# Shaping a minibinder against a MOSC domain-containing protein

The target is a MOSC domain-containing protein from Rhodospirillales, and the binder is a helical miniprotein of 78 residues. All structures and outcomes here are computed predictions, untested by experiment.

Target sequence: MRIERLYRYPVKGLTAESLEEVELTAGETIPHDRRFALAQGDAPFDETEPRFLPKQNFACMMKNGKVVLVRAAFDPRARTLALAADGHPPLSAPTDTPDGKAALGEWLIRFLGDEARHGVNPDGSARPPRFTEAPGHAFTDQVKKGVSLINLASLEALEKAIGRRLDPLRFRANIYFSGLPAWAEHEWVGQELLVGGARLSVFKRTVRCPATQVNLKTGERDCDVPHLLMEHFGHKDLGIHATVAEDGRVSVGDALEPV

Starting binder: GRRRDDFDDEELLAEIEALARELGDPEAAADFRRLLKEFRASAKANGVKAGSMPFAIRFGHAFVKEKLDDKELRRRYR

The binder lays helices 2 and 3 across the target's strands and adjoining loops. Helix 2 follows target P90 to A93, and V48, in the next binder loop, meets target T80, A93 and P94. On helix 3, F55 covers target F74 and D75, while F59 rests against target R71 and A73.

Each round alters the template, meaning the best design so far. Residues belong to the binder unless marked as the target's.

## Round 1: M53L+E66G

Both positions lie on helix 3. M53 has no persistent target contact, whereas E66 forms salt bridges with target R71 and K217.

The variant is predicted to be the weaker binder, so the template stays. It has no reliable pose to inspect, but glycine removes the bridging charge and tends to loosen helices, either of which could matter.

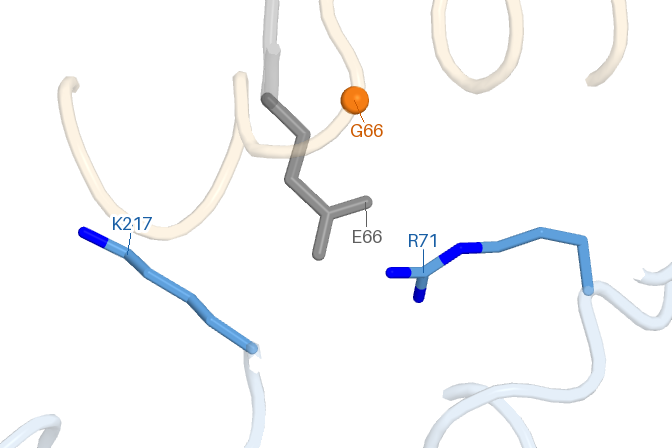
E66G beside target R71 and K217, with the old side chain gray, the new orange and target residues blue. Dashes in these pictures mark polar contacts in a single prediction; some don't hold up in repeat predictions, and the text doesn't count them.

## Round 2: N46D+R76K

N46, on helix 2, hydrogen-bonds to the backbone of target S92 and touches target A93. R76, on helix 3, sits near the similarly charged target R165.

Predicted binding is lower, and the pair is dropped. The binder's placement becomes uncertain. Lysine preserves the charge at 76, so suspicion falls on aspartate, whose side chain cannot donate a hydrogen bond as asparagine's can.

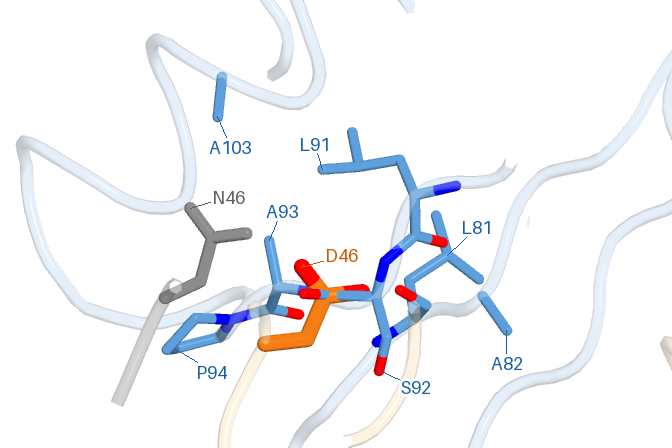
N46D overlaid on the template's pose, near target L91, S92, A93 and P94.

## Round 3: L35K+S42P

On helix 2, L35 leans on target P90, while S42 touches target L91 and hydrogen-bonds to the backbone of target S92.

These substitutions would be expected to compromise binding and are not kept. No dependable pose emerges. Proline may bend the helix and lacks serine's hydroxyl, while lysine brings charge to a nonpolar contact.

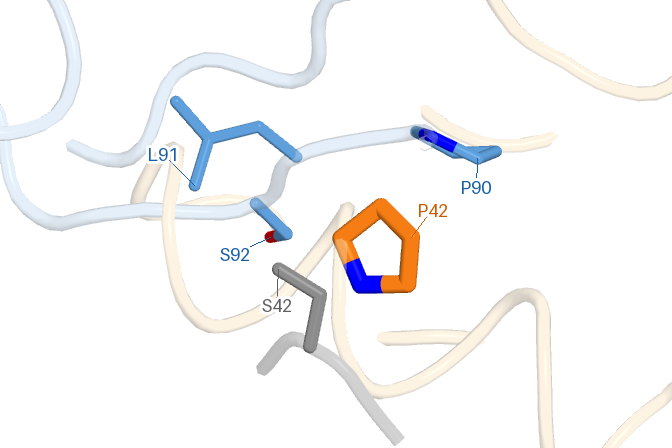
S42P overlaid on the template's pose, near target P90, L91 and S92.

## Round 4: A43Y+R78Y

A43, on helix 2, grazes target S92. The terminal R78 makes no lasting contact.

Modelled engagement with the target is reduced, and the template stands. Without a trustworthy pose the cause is unclear, though tyrosine may be too large for position 43.

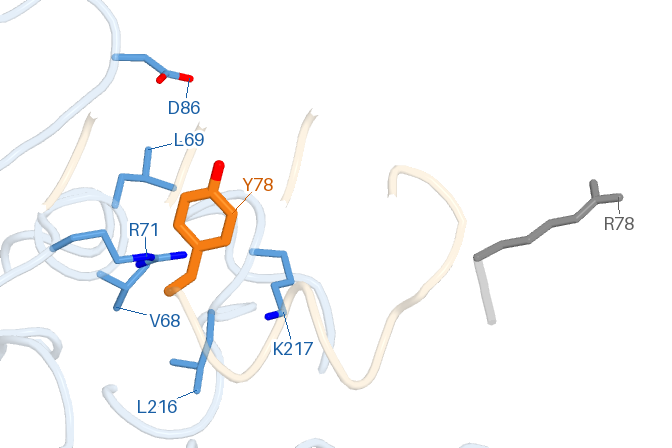
R78Y overlaid on the template's pose, with target V68, L69, R71, D86, L216 and K217.

## Round 5: A43L+S52K

A43 lies at the edge of target S92, and S52, on helix 3, brushes target D75 and A78.

Predicted affinity is diminished, so neither substitution is retained. The binding position is again unresolved. Crowding at 43 would fit both leucine and tyrosine, but the long, charged lysine could also contribute.

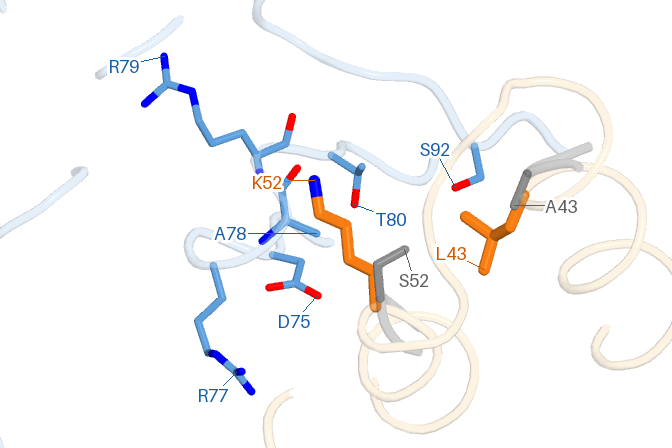
S52K and A43L overlaid on the template's pose, near target D75, R77, A78 and S92.

## Round 6: R2Q+S42E

R2, on helix 1, has no regular target partner. S42 sits against target L91 and bonds to the backbone of target S92.

One would expect this variant to bind more weakly, and it is set aside. It cannot be placed with confidence. Like proline, glutamate may fail to reproduce serine's close fit against the strand.

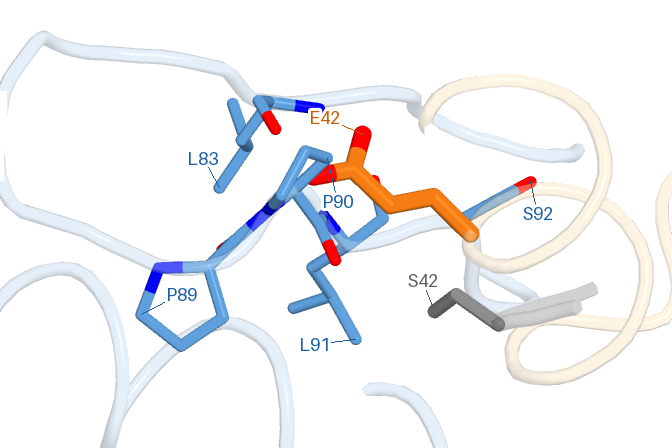
S42E overlaid on the template's pose, near target L83 and P89 to S92.

## Round 7: F39M+D70Q

F39, on helix 2, nestles among target A82, L83, P90 and L91. D70, on helix 3, touches target K217.

This variant is the stronger predicted binder and becomes the template. M39 contacts target A82, P90 and S92, and Q70 reaches target L169. Meanwhile, V48 loses its packing against target P94, as does Y77 against target R165. Flexible methionine may fit the patch better than a rigid ring, although the gain cannot be assigned to either substitution alone.

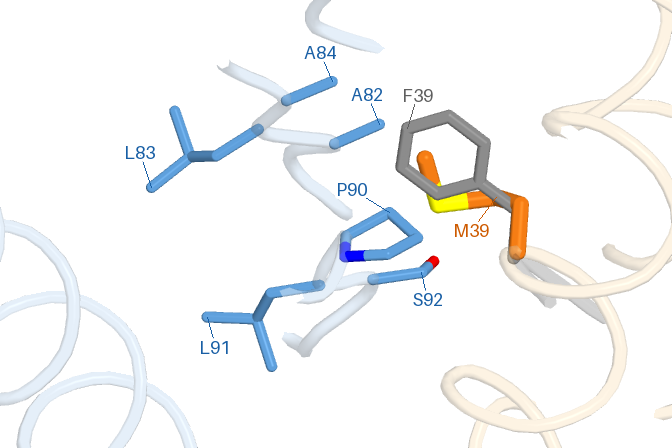
F39M among target A82, L83, A84, P90, L91 and S92.

## Round 8: D31E+L36M

Neither D31 nor L36, both on helix 2, consistently touches the target.

Computed binding is higher, and both substitutions are carried forward. M36 still has no stable contact, and E31 approaches target D86, another negative charge. These contacts do not explain the gain, which may instead reflect an accompanying shift in the binder's pose.

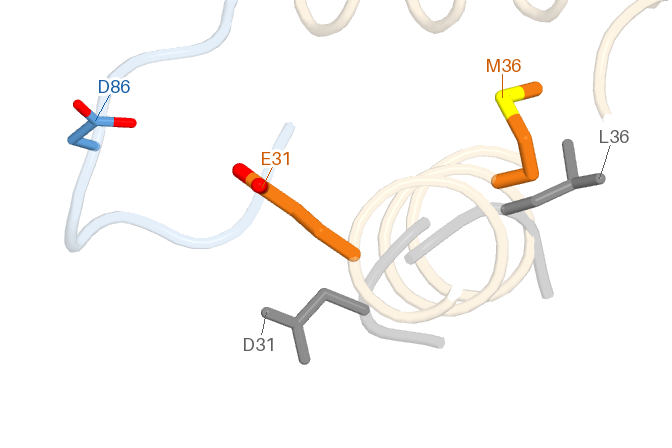
D31E and L36M with target D86, the earlier binder overlaid on the new pose.

## Round 9: N46R+Q70L

N46 still bonds to the backbone of target S92 and touches target A93. In the shifted template, Q70 rests against target K217.

Binding is predicted to suffer severely, and the variant is discarded. No convincing pose remains. Both charged replacements of N46 accompany losses, suggesting that its compact neutral amide matters, though removing the polar group at 70 may also cost something.

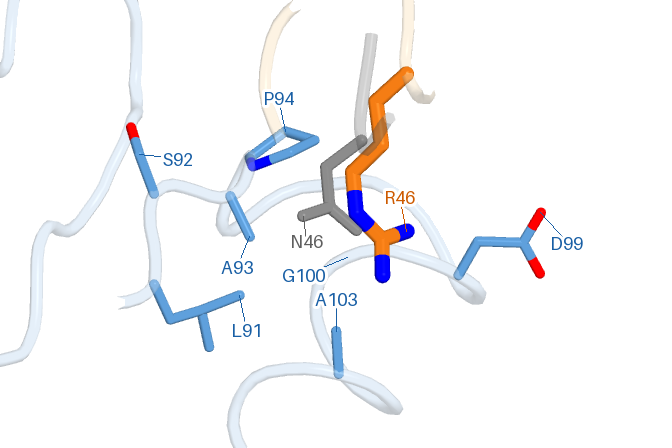
N46R overlaid on the template's pose, near target L91 to P94, D99, G100 and A103.

## Round 10: E31N+F59Y

E31 lies near target D86. F59 now spans target R71, A72, A73, A82, L83 and A84.

Predicted engagement falls, leaving the template unchanged. N31 makes no persistent contact, and Y59 keeps only target R71 and A73. The binder shifts: M39 gains target A82 and S92, but F55 leaves target F74 and D75, and F63 leaves target A84. Tyrosine's hydroxyl probably suits this largely nonpolar surface poorly.

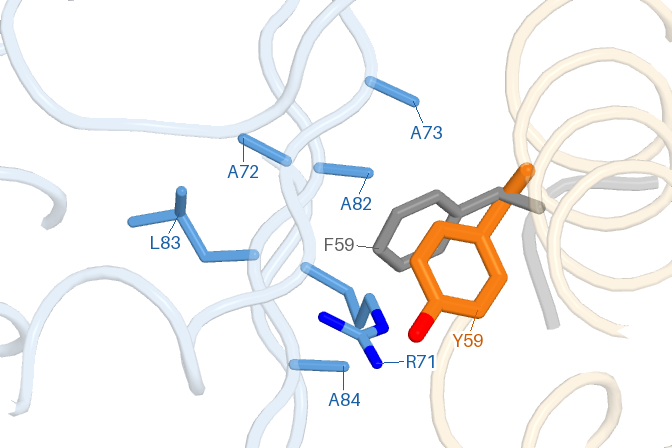
F59Y with target R71 to A73 and A82 to A84.

## Round 11: E31R+S42H

E31 neighbors the acidic target D86, while S42 touches target L91 and bonds to the backbone of target S92.

Modelled affinity drops sharply, and the pair is rejected. The pose is too uncertain to show whether R31 pairs with target D86. Histidine, like glutamate and proline, may disturb the fit at 42, although none of them is tested alone.

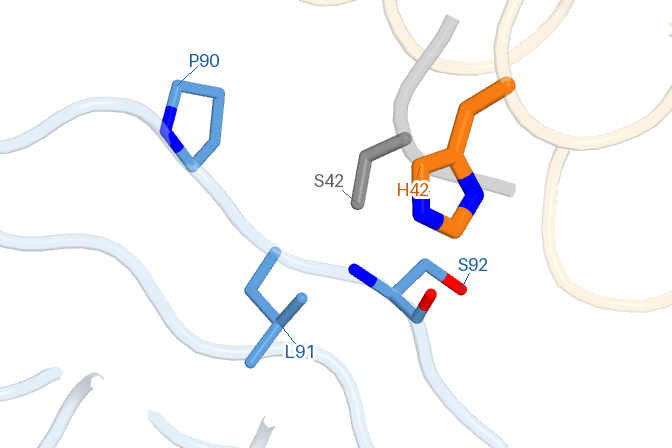
S42H overlaid on the template's pose, near target P90, L91 and S92.

## Round 12: G60L+L73E

G60 and L73 lie on helix 3, and neither has a lasting target contact.

One would expect this variant to bind far more tightly, and it becomes the template. L60 presses against target P90, and E73 just reaches target K217. M39 gains target S92, while S42 loses target L91. Leucine plausibly adds nonpolar packing and steadies the helix relative to glycine, and glutamate may attract the nearby lysine. Their contributions cannot be separated.

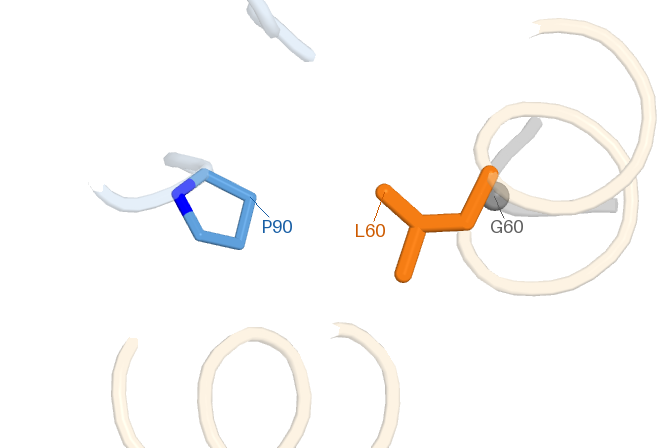
G60L beside target P90.

## Round 13: E38F+A43T

On helix 2, E38 lies against target P90, and A43 skims target S92.

The variant is predicted to be neither clearly stronger nor weaker, so the template stays. F38 covers target P89 as well as P90, T43 still only skims target S92, and E31 no longer lies near target D86. The added contact brings no evident benefit. Threonine, smaller than leucine or tyrosine, seems tolerable at 43.

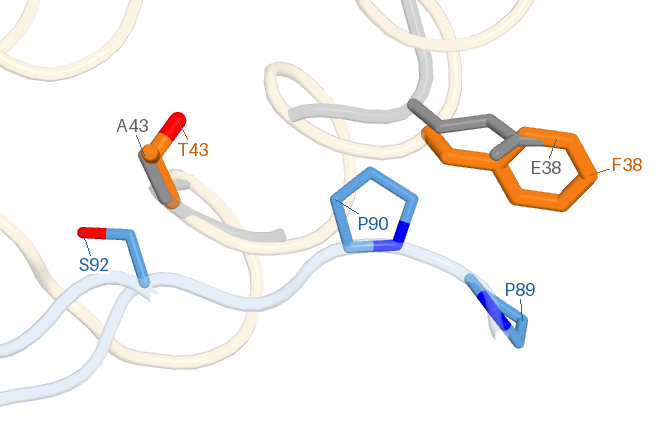
E38F and A43T with target P89, P90 and S92.

## Round 14: E38R+F59Q

E38 touches target P90, and F59 bridges target R71 to A73 and A82 to A84.

Predicted binding is lower, and the pair is dropped. R38 keeps target P90. Q59 hydrogen-bonds to target R71 and touches target A73 but gives up the remaining patch. As with tyrosine, a more polar side chain seems a poor trade for phenylalanine's broad packing.

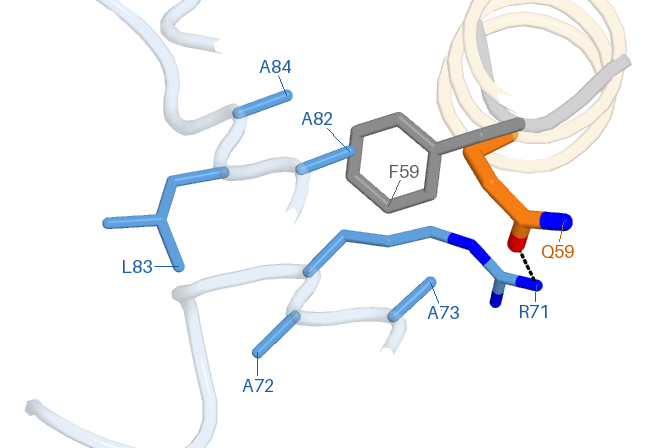
F59Q with target R71 to A73 and A82 to A84.

## Round 15: L19R+R74E

Neither L19, on helix 1, nor R74, on helix 3, maintains contact with the target.

Binding would be expected to remain about the same, and the template is kept. The new side chains also lack regular target partners, which probably explains why these charge changes matter little.

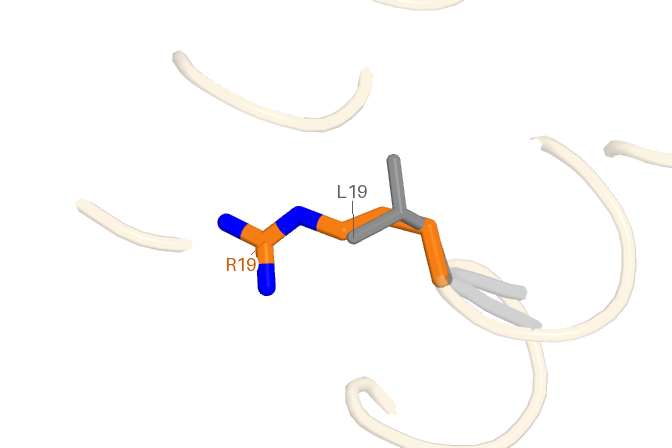
L19R, with no target residue close enough to draw.

## What the target wants from a binder

The best design comes from round 12 and carries D31E+L36M+F39M+G60L+D70Q+L73E. It is predicted to bind far better than the starting design, with a confidently modelled interface.

Final binder: GRRRDDFDDEELLAEIEALARELGDPEAAAEFRRLMKEMRASAKANGVKAGSMPFAIRFLHAFVKEKLDQKEERRRYR

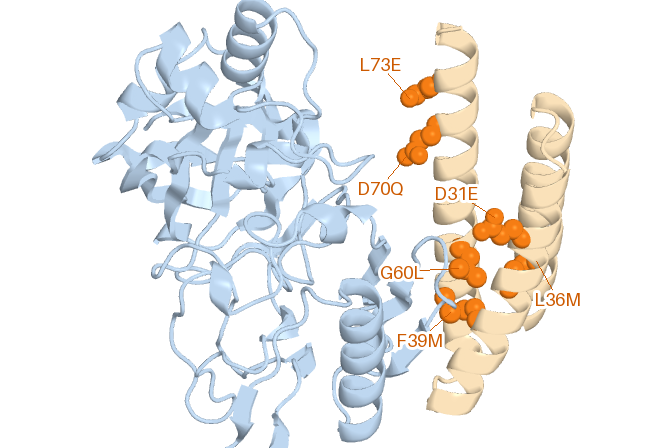
The final complex, with the target pale blue, the binder pale orange and substituted side chains as orange spheres.

The predictions favor a nonpolar center. F59 covers the target's alanine-rich strands, flanked by F55 and F63, while L35, M39 and L60 gather around target P90 and V48 meets target T80 and S92 to P94. They also favor compact, neutral hydrogen-bonding residues, S42 and N46, along the backbone of target S92. Polar residues complete the interface: E66 and K67 form salt bridges with target R71 and D86, respectively, and Q70 touches target K217.

Because every substitution comes paired with another, lessons about single positions remain inferences. Within that limit, the predictions argue against added polarity at 59, proline or larger side chains at 42, charge at 46, bulk at 43 and glycine at 66.